Binder design against a DUF3293 domain-containing protein

The target is a DUF3293 domain-containing protein from Gammaproteobacteria: MSDDLRGAFEATDYRVFLDNESHVLHIGAPCPEPLSDWLAHRAFTQCGWLITAYNPKAEQIDAACNQARDALLRAWAQRRAAAWLETVNEAPNGGWPDEPGVLVAGIEEGEIRAMGRRLDQAALVQIAAADSIELVWLDR

The starting minibinder is: MSEVVRVYDALEGSISNPNLKERARVVKKKLEKFMNAEELEEKADAAFDLLFTVIDLMYEVKKSGNQVAVKHIKKLLELLKEELAAL

Modelled complex:
Amino acid sequence: MSDDLRGAFEATDYRVFLDNESHVLHIGAPCPEPLSDWLAHRAFTQCGWLITAYNPKAEQIDAACNQARDALLRAWAQRRAAAWLETVNEAPNGGWPDEPGVLVAGIEEGEIRAMGRRLDQAALVQIAAADSIELVWLDR
Amino acid sequence: MSEVVRVYDALEGSISNPNLKERARVVKKKLEKFMNAEELEEKADAAFDLLFTVIDLMYEVKKSGNQVAVKHIKKLLELLKEELAAL
């Protein structure tokens, strides 16, 4: 059960859009160099964080609800982050629809964790200062 | 009368269950707080609170089988999405 959820999150492609290109992040893999460079200029003392407002508690909900939640997340990123990029979470099979989101730089860890919990997300994706890509579980 | 207010009135009018109707009135108060907020941080916090309350109500009215109320809530969410995008 929780192993199934962890497996699903680890199998997901986390696509990040930068400079008219996309870069796919994988849990446990190193951060791609262009994104690492982008973060180094903007997340000087903090990690980069990938977060979605879609499908709280890993449960699909109505599209209108997801879209309104996404609008709120983007407005928050625009206000609070030093910079942010558009992302899409892409499940490895066709059983789960794509989840839009953001990668934010210049946000304190406590603030992003609070936002993830407010959005009822099970986990965040962290790009640490050492350029590792890790899941951070919010209610485990 | 604004379109948001008209849609809210239709939503409340579509609910006969007294407990759900009272929850709709909580939405109205949170909607007013959002609309009246002047500071950006206050407005953003009110937006979060409002949105989650609307979504919770949608789940409950769906569970009760009230598809008319669901339709009104979806319209309300579309209007709020436009307001939220402006934050």

All structures and binding outcomes here come from computation, not measurement.

Q: Binder Ala44, in helix 3, grazes target Arg79. Is the Ala44Val mutant a better binder than the starting design?

A: Yes, it is predicted to be, and it becomes the current lead. Valine only brushes target Leu72, so the contacts hardly explain the gain.

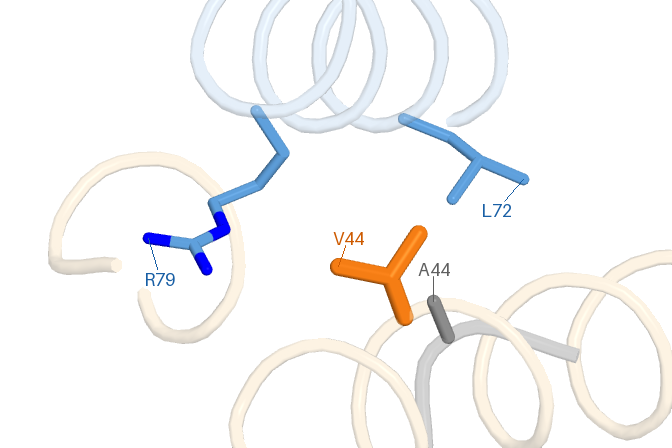
Ala44Val, with the old side chain gray, the new one orange, and target Leu72 and Arg79 blue. Throughout, dashed lines are the polar contacts of just the one model drawn; the text goes by what most predictions agree on, which may be fewer bonds.

Q: Binder Pro18, in helix 2, makes no lasting target contact. Would Pro18Glu hurt the binder's grip?

A: No, predicted binding holds steady. Glutamate also stays clear of the target, and proline is retained.

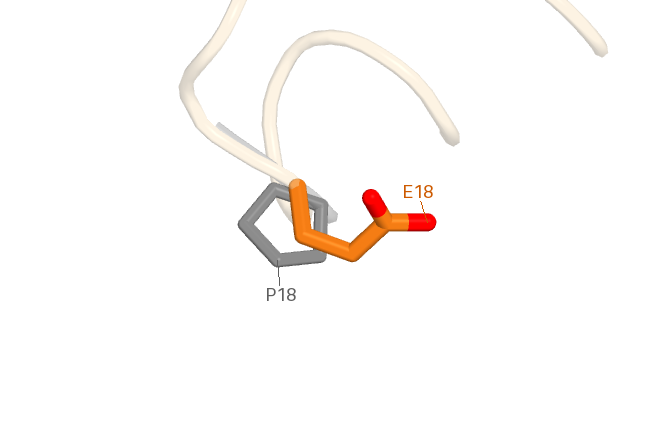
Pro18Glu, with no target residue nearby.

Q: Binder Lys74, in helix 4, lightly touches target Asp62 and Ala64. Would Lys74Glu hurt how the binder sticks?

A: Yes, it is predicted to hurt. Glutamate keeps neither contact, probably because target Asp62 repels its negative charge.

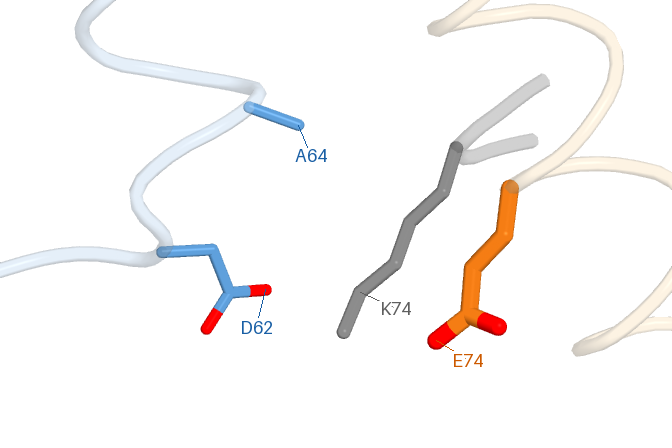
Lys74Glu beside target Asp62 and Ala64.

Q: Binder Phe48, in helix 3, rests against target Leu72, Met115 and Arg118. Does Phe48Glu improve complementarity?

A: No, modelled binding worsens sharply. Glutamate still meets target Leu72 and forms a salt bridge with Arg118, but loses Met115. The charge pair apparently cannot replace a large nonpolar ring.

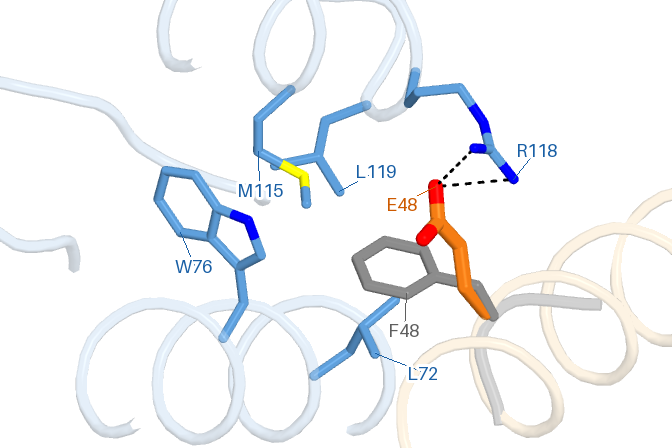
Phe48Glu among target Leu72, Met115 and Arg118.

Q: Binder Lys81, in helix 4, hydrogen-bonds to target Gln67 and lies along it, Ala68 and Ala71. Which way does Lys81Asn shift affinity?

A: Steeply downward, by prediction. Asparagine retains only target Ala68 and is probably too short to reach the hydrogen-bonding partner.

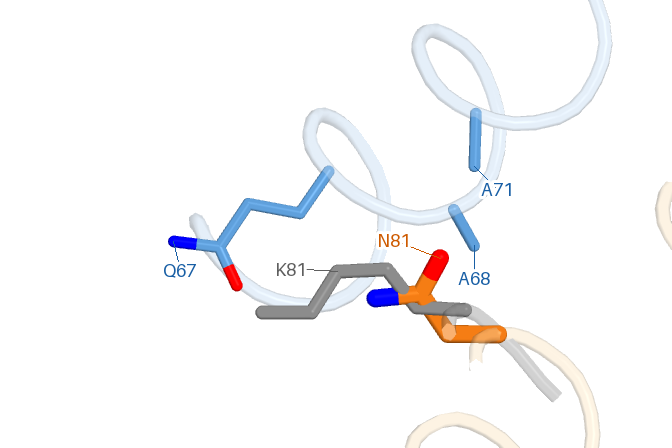
Lys81Asn with target Gln67, Ala68 and Ala71.

Q: Binder Phe52, in helix 3, leans on target Arg118. Does Phe52Leu lose or gain affinity?

A: It gains predicted affinity and joins Ala44Val in the current lead. The binder repositions, and leucine contacts target Arg69, Leu72, Arg118 and Leu119. The smaller side chain seems to nestle where the ring cannot.

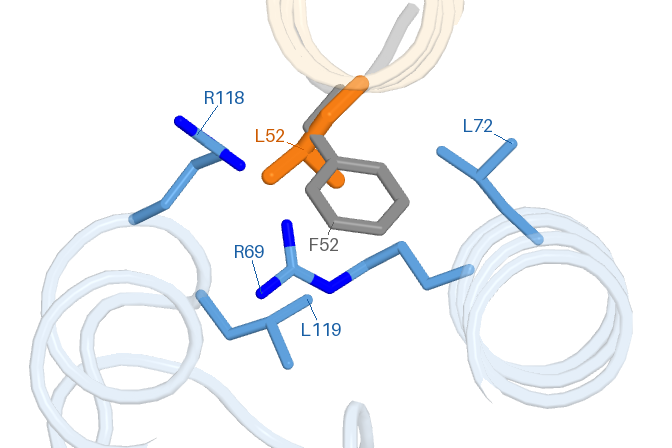
Phe52Leu, overlaid in the new pose, with target Arg69, Leu72, Arg118 and Leu119.

Q: Binder Asp49, in helix 3, lies against target Arg118 in a salt bridge. Is Asp49Trp a better binder than the current lead?

A: No, it is predicted to be much poorer. The binder shifts, and tryptophan merely skims that arginine. Losing the charge pair is a likely cause.

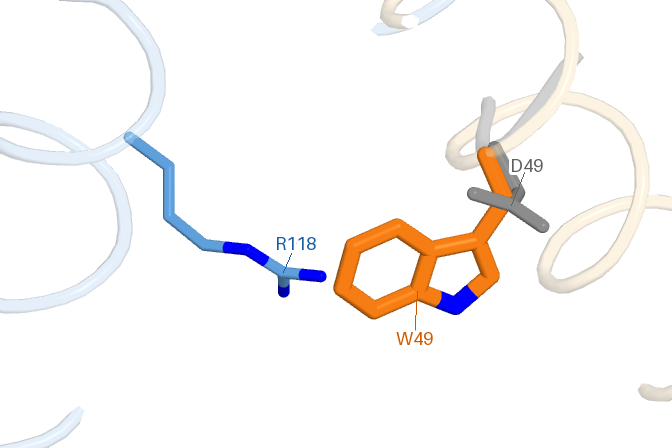
Asp49Trp, overlaid in the new pose, with target Arg118.

Q: Binder Leu87, at the chain's end, grazes target Arg79. Would Leu87Trp weaken the grip?

A: No, binding is expected to hold steady. Tryptophan meets target Ala75 and Arg79, with a backbone hydrogen bond to the latter, but the binder moves and its Glu41 loses a salt bridge to target Arg80. Gains and losses may cancel, and leucine stays.

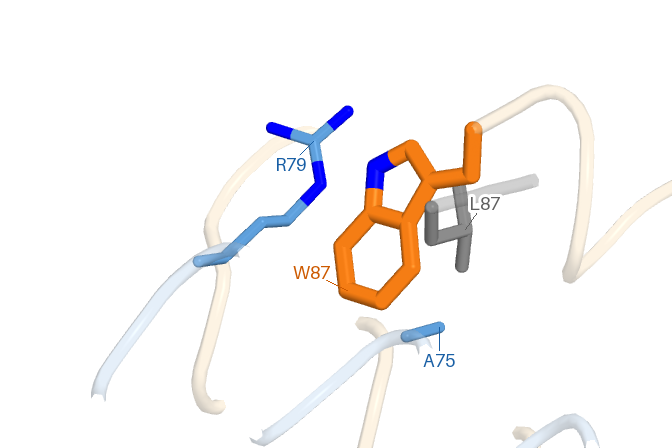
Leu87Trp, overlaid in the new pose, with target Ala75 and Arg79.

Q: Given that same light touch on target Arg79, would Leu87Ala hurt how the binder sticks?

A: Yes, it is predicted to hurt badly. Alanine has no stable contact, and the binder moves. Since tryptophan is tolerated, bulk may matter here, though leucine's faint contact does not explain so large a loss.

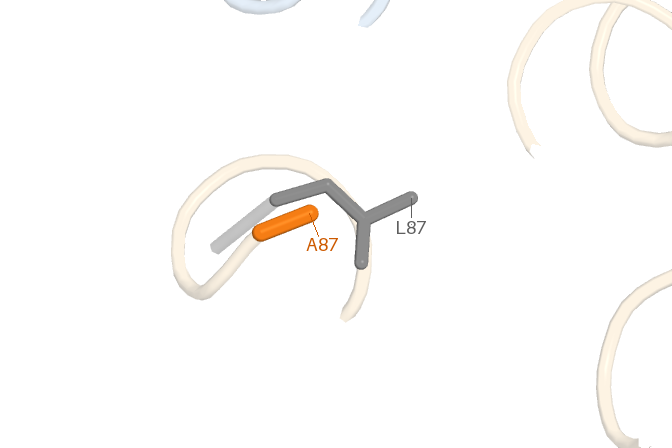
Leu87Ala, overlaid in the new pose, with no target residue nearby.

Q: Binder Val44 now sits against target Arg79. Does Val44Ile improve the fit?

A: No, computed binding is essentially unchanged, so valine remains. Isoleucine reaches target Ala75, Trp76 and Arg79, but binder Phe48 loses the first two as the pose changes, suggesting that contacts are merely traded.

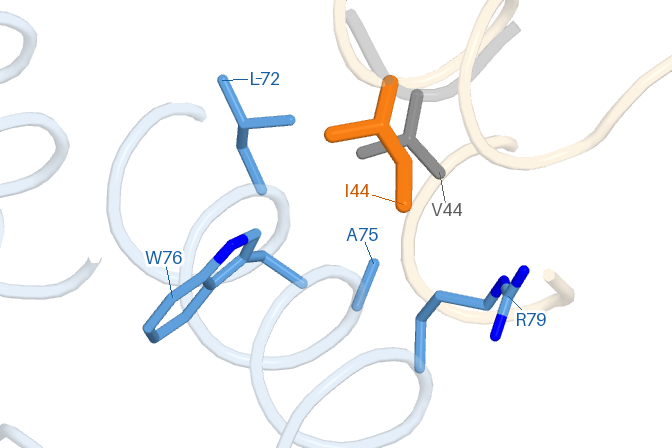
Val44Ile, overlaid in the new pose, with target Ala75, Trp76 and Arg79.

Q: Binder Leu52 fits among target Arg69, Leu72, Arg118 and Leu119. In which direction does Leu52Trp move affinity?

A: Downward; predicted affinity drops greatly. The binder shifts, and tryptophan keeps only target Arg118 and Leu119. Like phenylalanine, it appears too bulky for this spot.

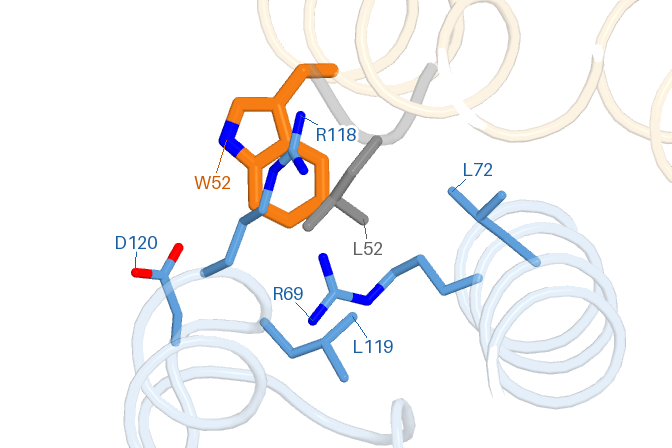
Leu52Trp among target Arg69, Leu72, Arg118 and Leu119.

Q: Binder Asp56, in helix 3, forms a salt bridge with target Arg69. Does Asp56Gln lose or gain affinity?

A: It loses a great deal of predicted affinity. Neutral glutamine finds no lasting partner and the binder moves, suggesting that the bridge anchors this pose.

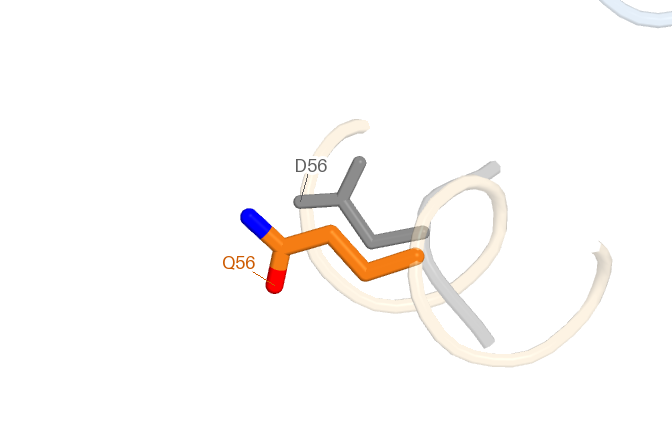
Asp56Gln, overlaid in the new pose, with no target residue nearby.

Q: Asp56Glu lengthens the acid that pairs with target Arg69. Does this mutant bind better than the current lead?

A: No, it is modelled as far poorer. Again the bridge disappears and the binder shifts. Charge alone seems insufficient without aspartate's shorter reach.

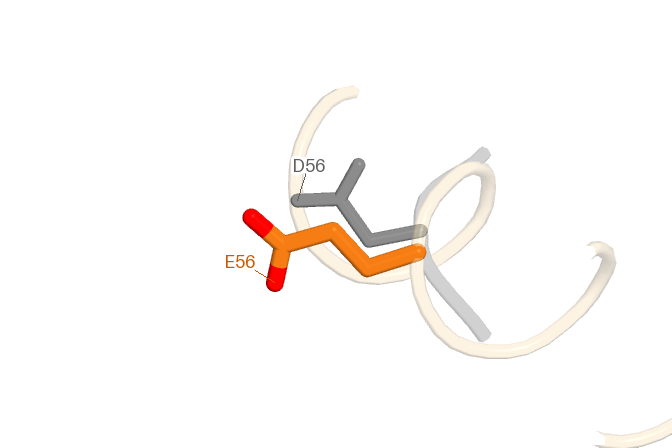
Asp56Glu, overlaid in the new pose, with no target residue nearby.

Q: Binder Tyr59, in helix 3, touches target Ile61, Asp62 and Cys65 and hydrogen-bonds to that aspartate's backbone. Would Tyr59Ala loosen the grip?

A: Yes, it is expected to weaken binding. Alanine reaches only target Cys65, so the lost ring packing and hydrogen bond to the target's loop probably account for the cost.

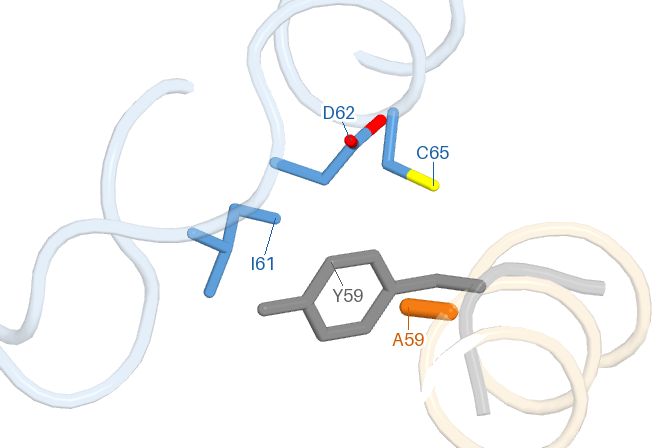
Tyr59Ala with target Ile61, Asp62 and Cys65.

Q: Binder Ile55, in helix 3, presses on target Ala68 and Leu72. Would Ile55Leu hurt how the binder sticks?

A: Yes, the predicted harm is large. Leucine instead meets target Ile61 and Cys65 in an altered pose. These side chains are isomers, so the position of the branch likely matters.

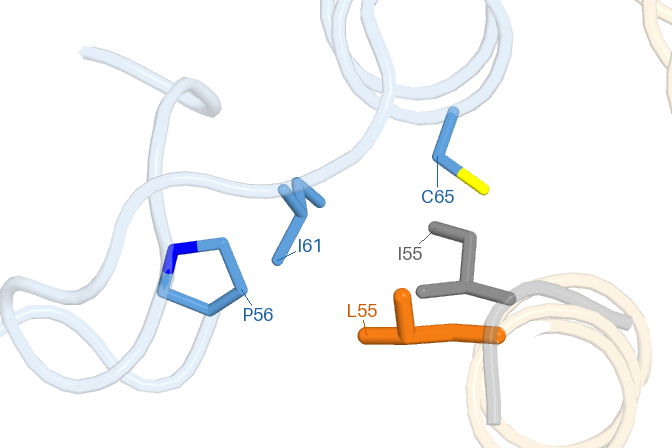
Ile55Leu, overlaid in the new pose, with target Pro56, Ile61 and Cys65.

Q: Binder Phe48 now contacts target Leu72, Ala75 and Trp76. Does Phe48Tyr improve complementarity?

A: No, computed binding worsens greatly. Tyrosine touches target Leu72, Trp76 and Arg118, while binder Tyr59 loses its hydrogen bond. Together with the glutamate result, this suggests the site tolerates polar groups poorly.

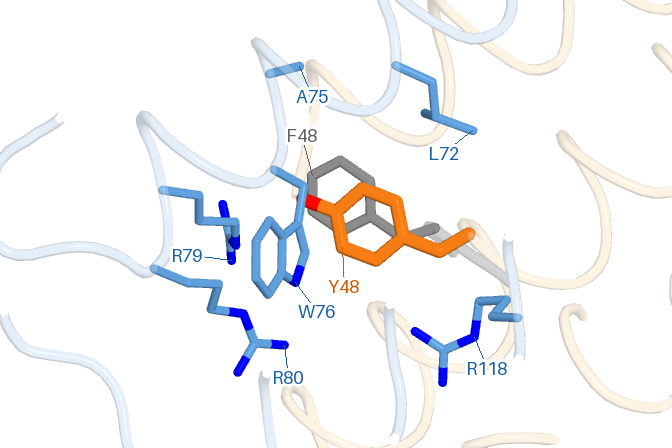
Phe48Tyr among target Leu72, Ala75, Trp76 and Arg118.

Q: Binder Lys62, in helix 3, brushes target Asp62 and Ala64. Which way does Lys62Glu shift affinity?

A: Neither way; predicted affinity is about the same, and lysine stays. Glutamate makes no persistent contact, so this position may be too peripheral for charge to matter.

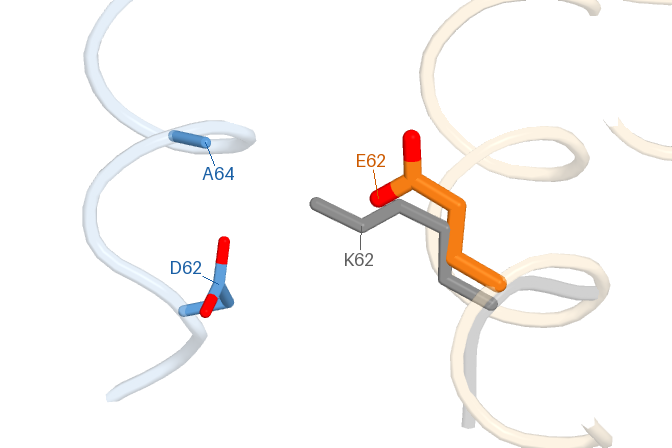
Lys62Glu beside target Asp62 and Ala64.

Q: Binder Leu51, in helix 3, rests on target Leu72. Does Leu51Ile lose or gain affinity?

A: It gains predicted affinity, and the substitution enters the current lead. Isoleucine contacts target Ala68 as well as Leu72, and the binder resettles with its Phe48 back against target Met115 and Arg118. Branching nearer the backbone may seat the helix more snugly.

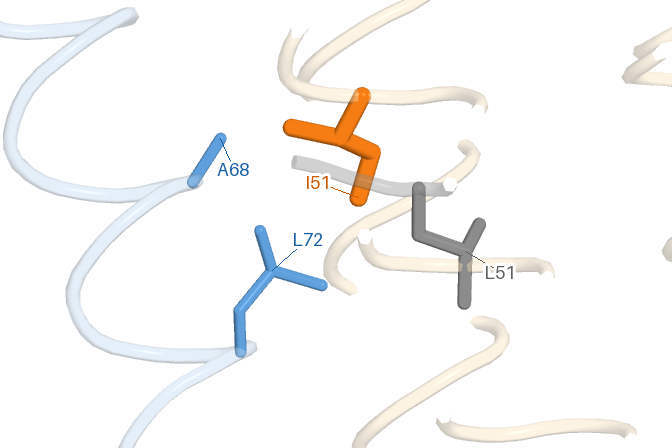
Leu51Ile with target Ala68 and Leu72.

Q: Binder Ala69, in helix 4, has no regular partner on the target. Is Ala69Gly a better binder than the current lead?

A: No, they are predicted to be on par. Glycine likewise lies outside the interface, and alanine is kept.

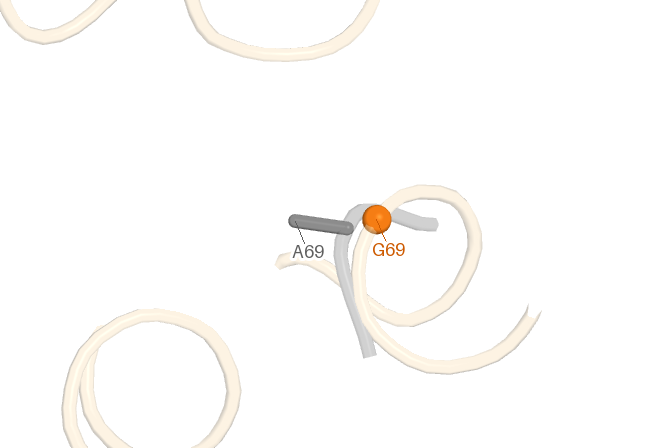
Ala69Gly, with no target residue nearby.

The best design overall carries Ala44Val, Leu51Ile and Phe52Leu, and is predicted to bind far better than the start: MSEVVRVYDALEGSISNPNLKERARVVKKKLEKFMNAEELEEKVDAAFDLILTVIDLMYEVKKSGNQVAVKHIKKLLELLKEELAAL

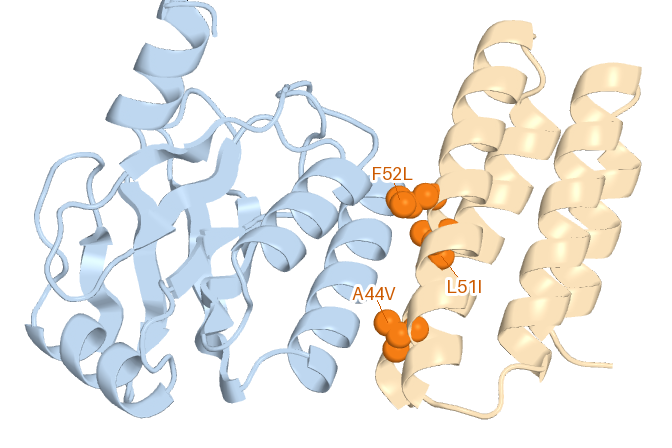
The final complex, with the target pale blue, the binder pale orange and the substituted side chains as orange spheres.

The predictions favor a nonpolar face on binder helix 3, fitted around target Leu72 and its neighbors. That means phenylalanine at 48, isoleucine at 51 and 55, leucine at 52, and valine or isoleucine at 44. Shape appears to count as much as hydrophobicity, since leucine and isoleucine are not interchangeable at 51 or 55.

Around this core, they favor binder Tyr59 and Lys74 facing target Asp62, and the long binder Lys81 reaching target Gln67. They also favor aspartates at binder positions 49 and 56 and a large side chain at 87, although these were tested before Leu51Ile and make no steady contacts in the final pose. The things to avoid in the binder are polar groups at 48, aromatic rings at 52, an acid at 74, and shortened side chains at 59, 81 or 87.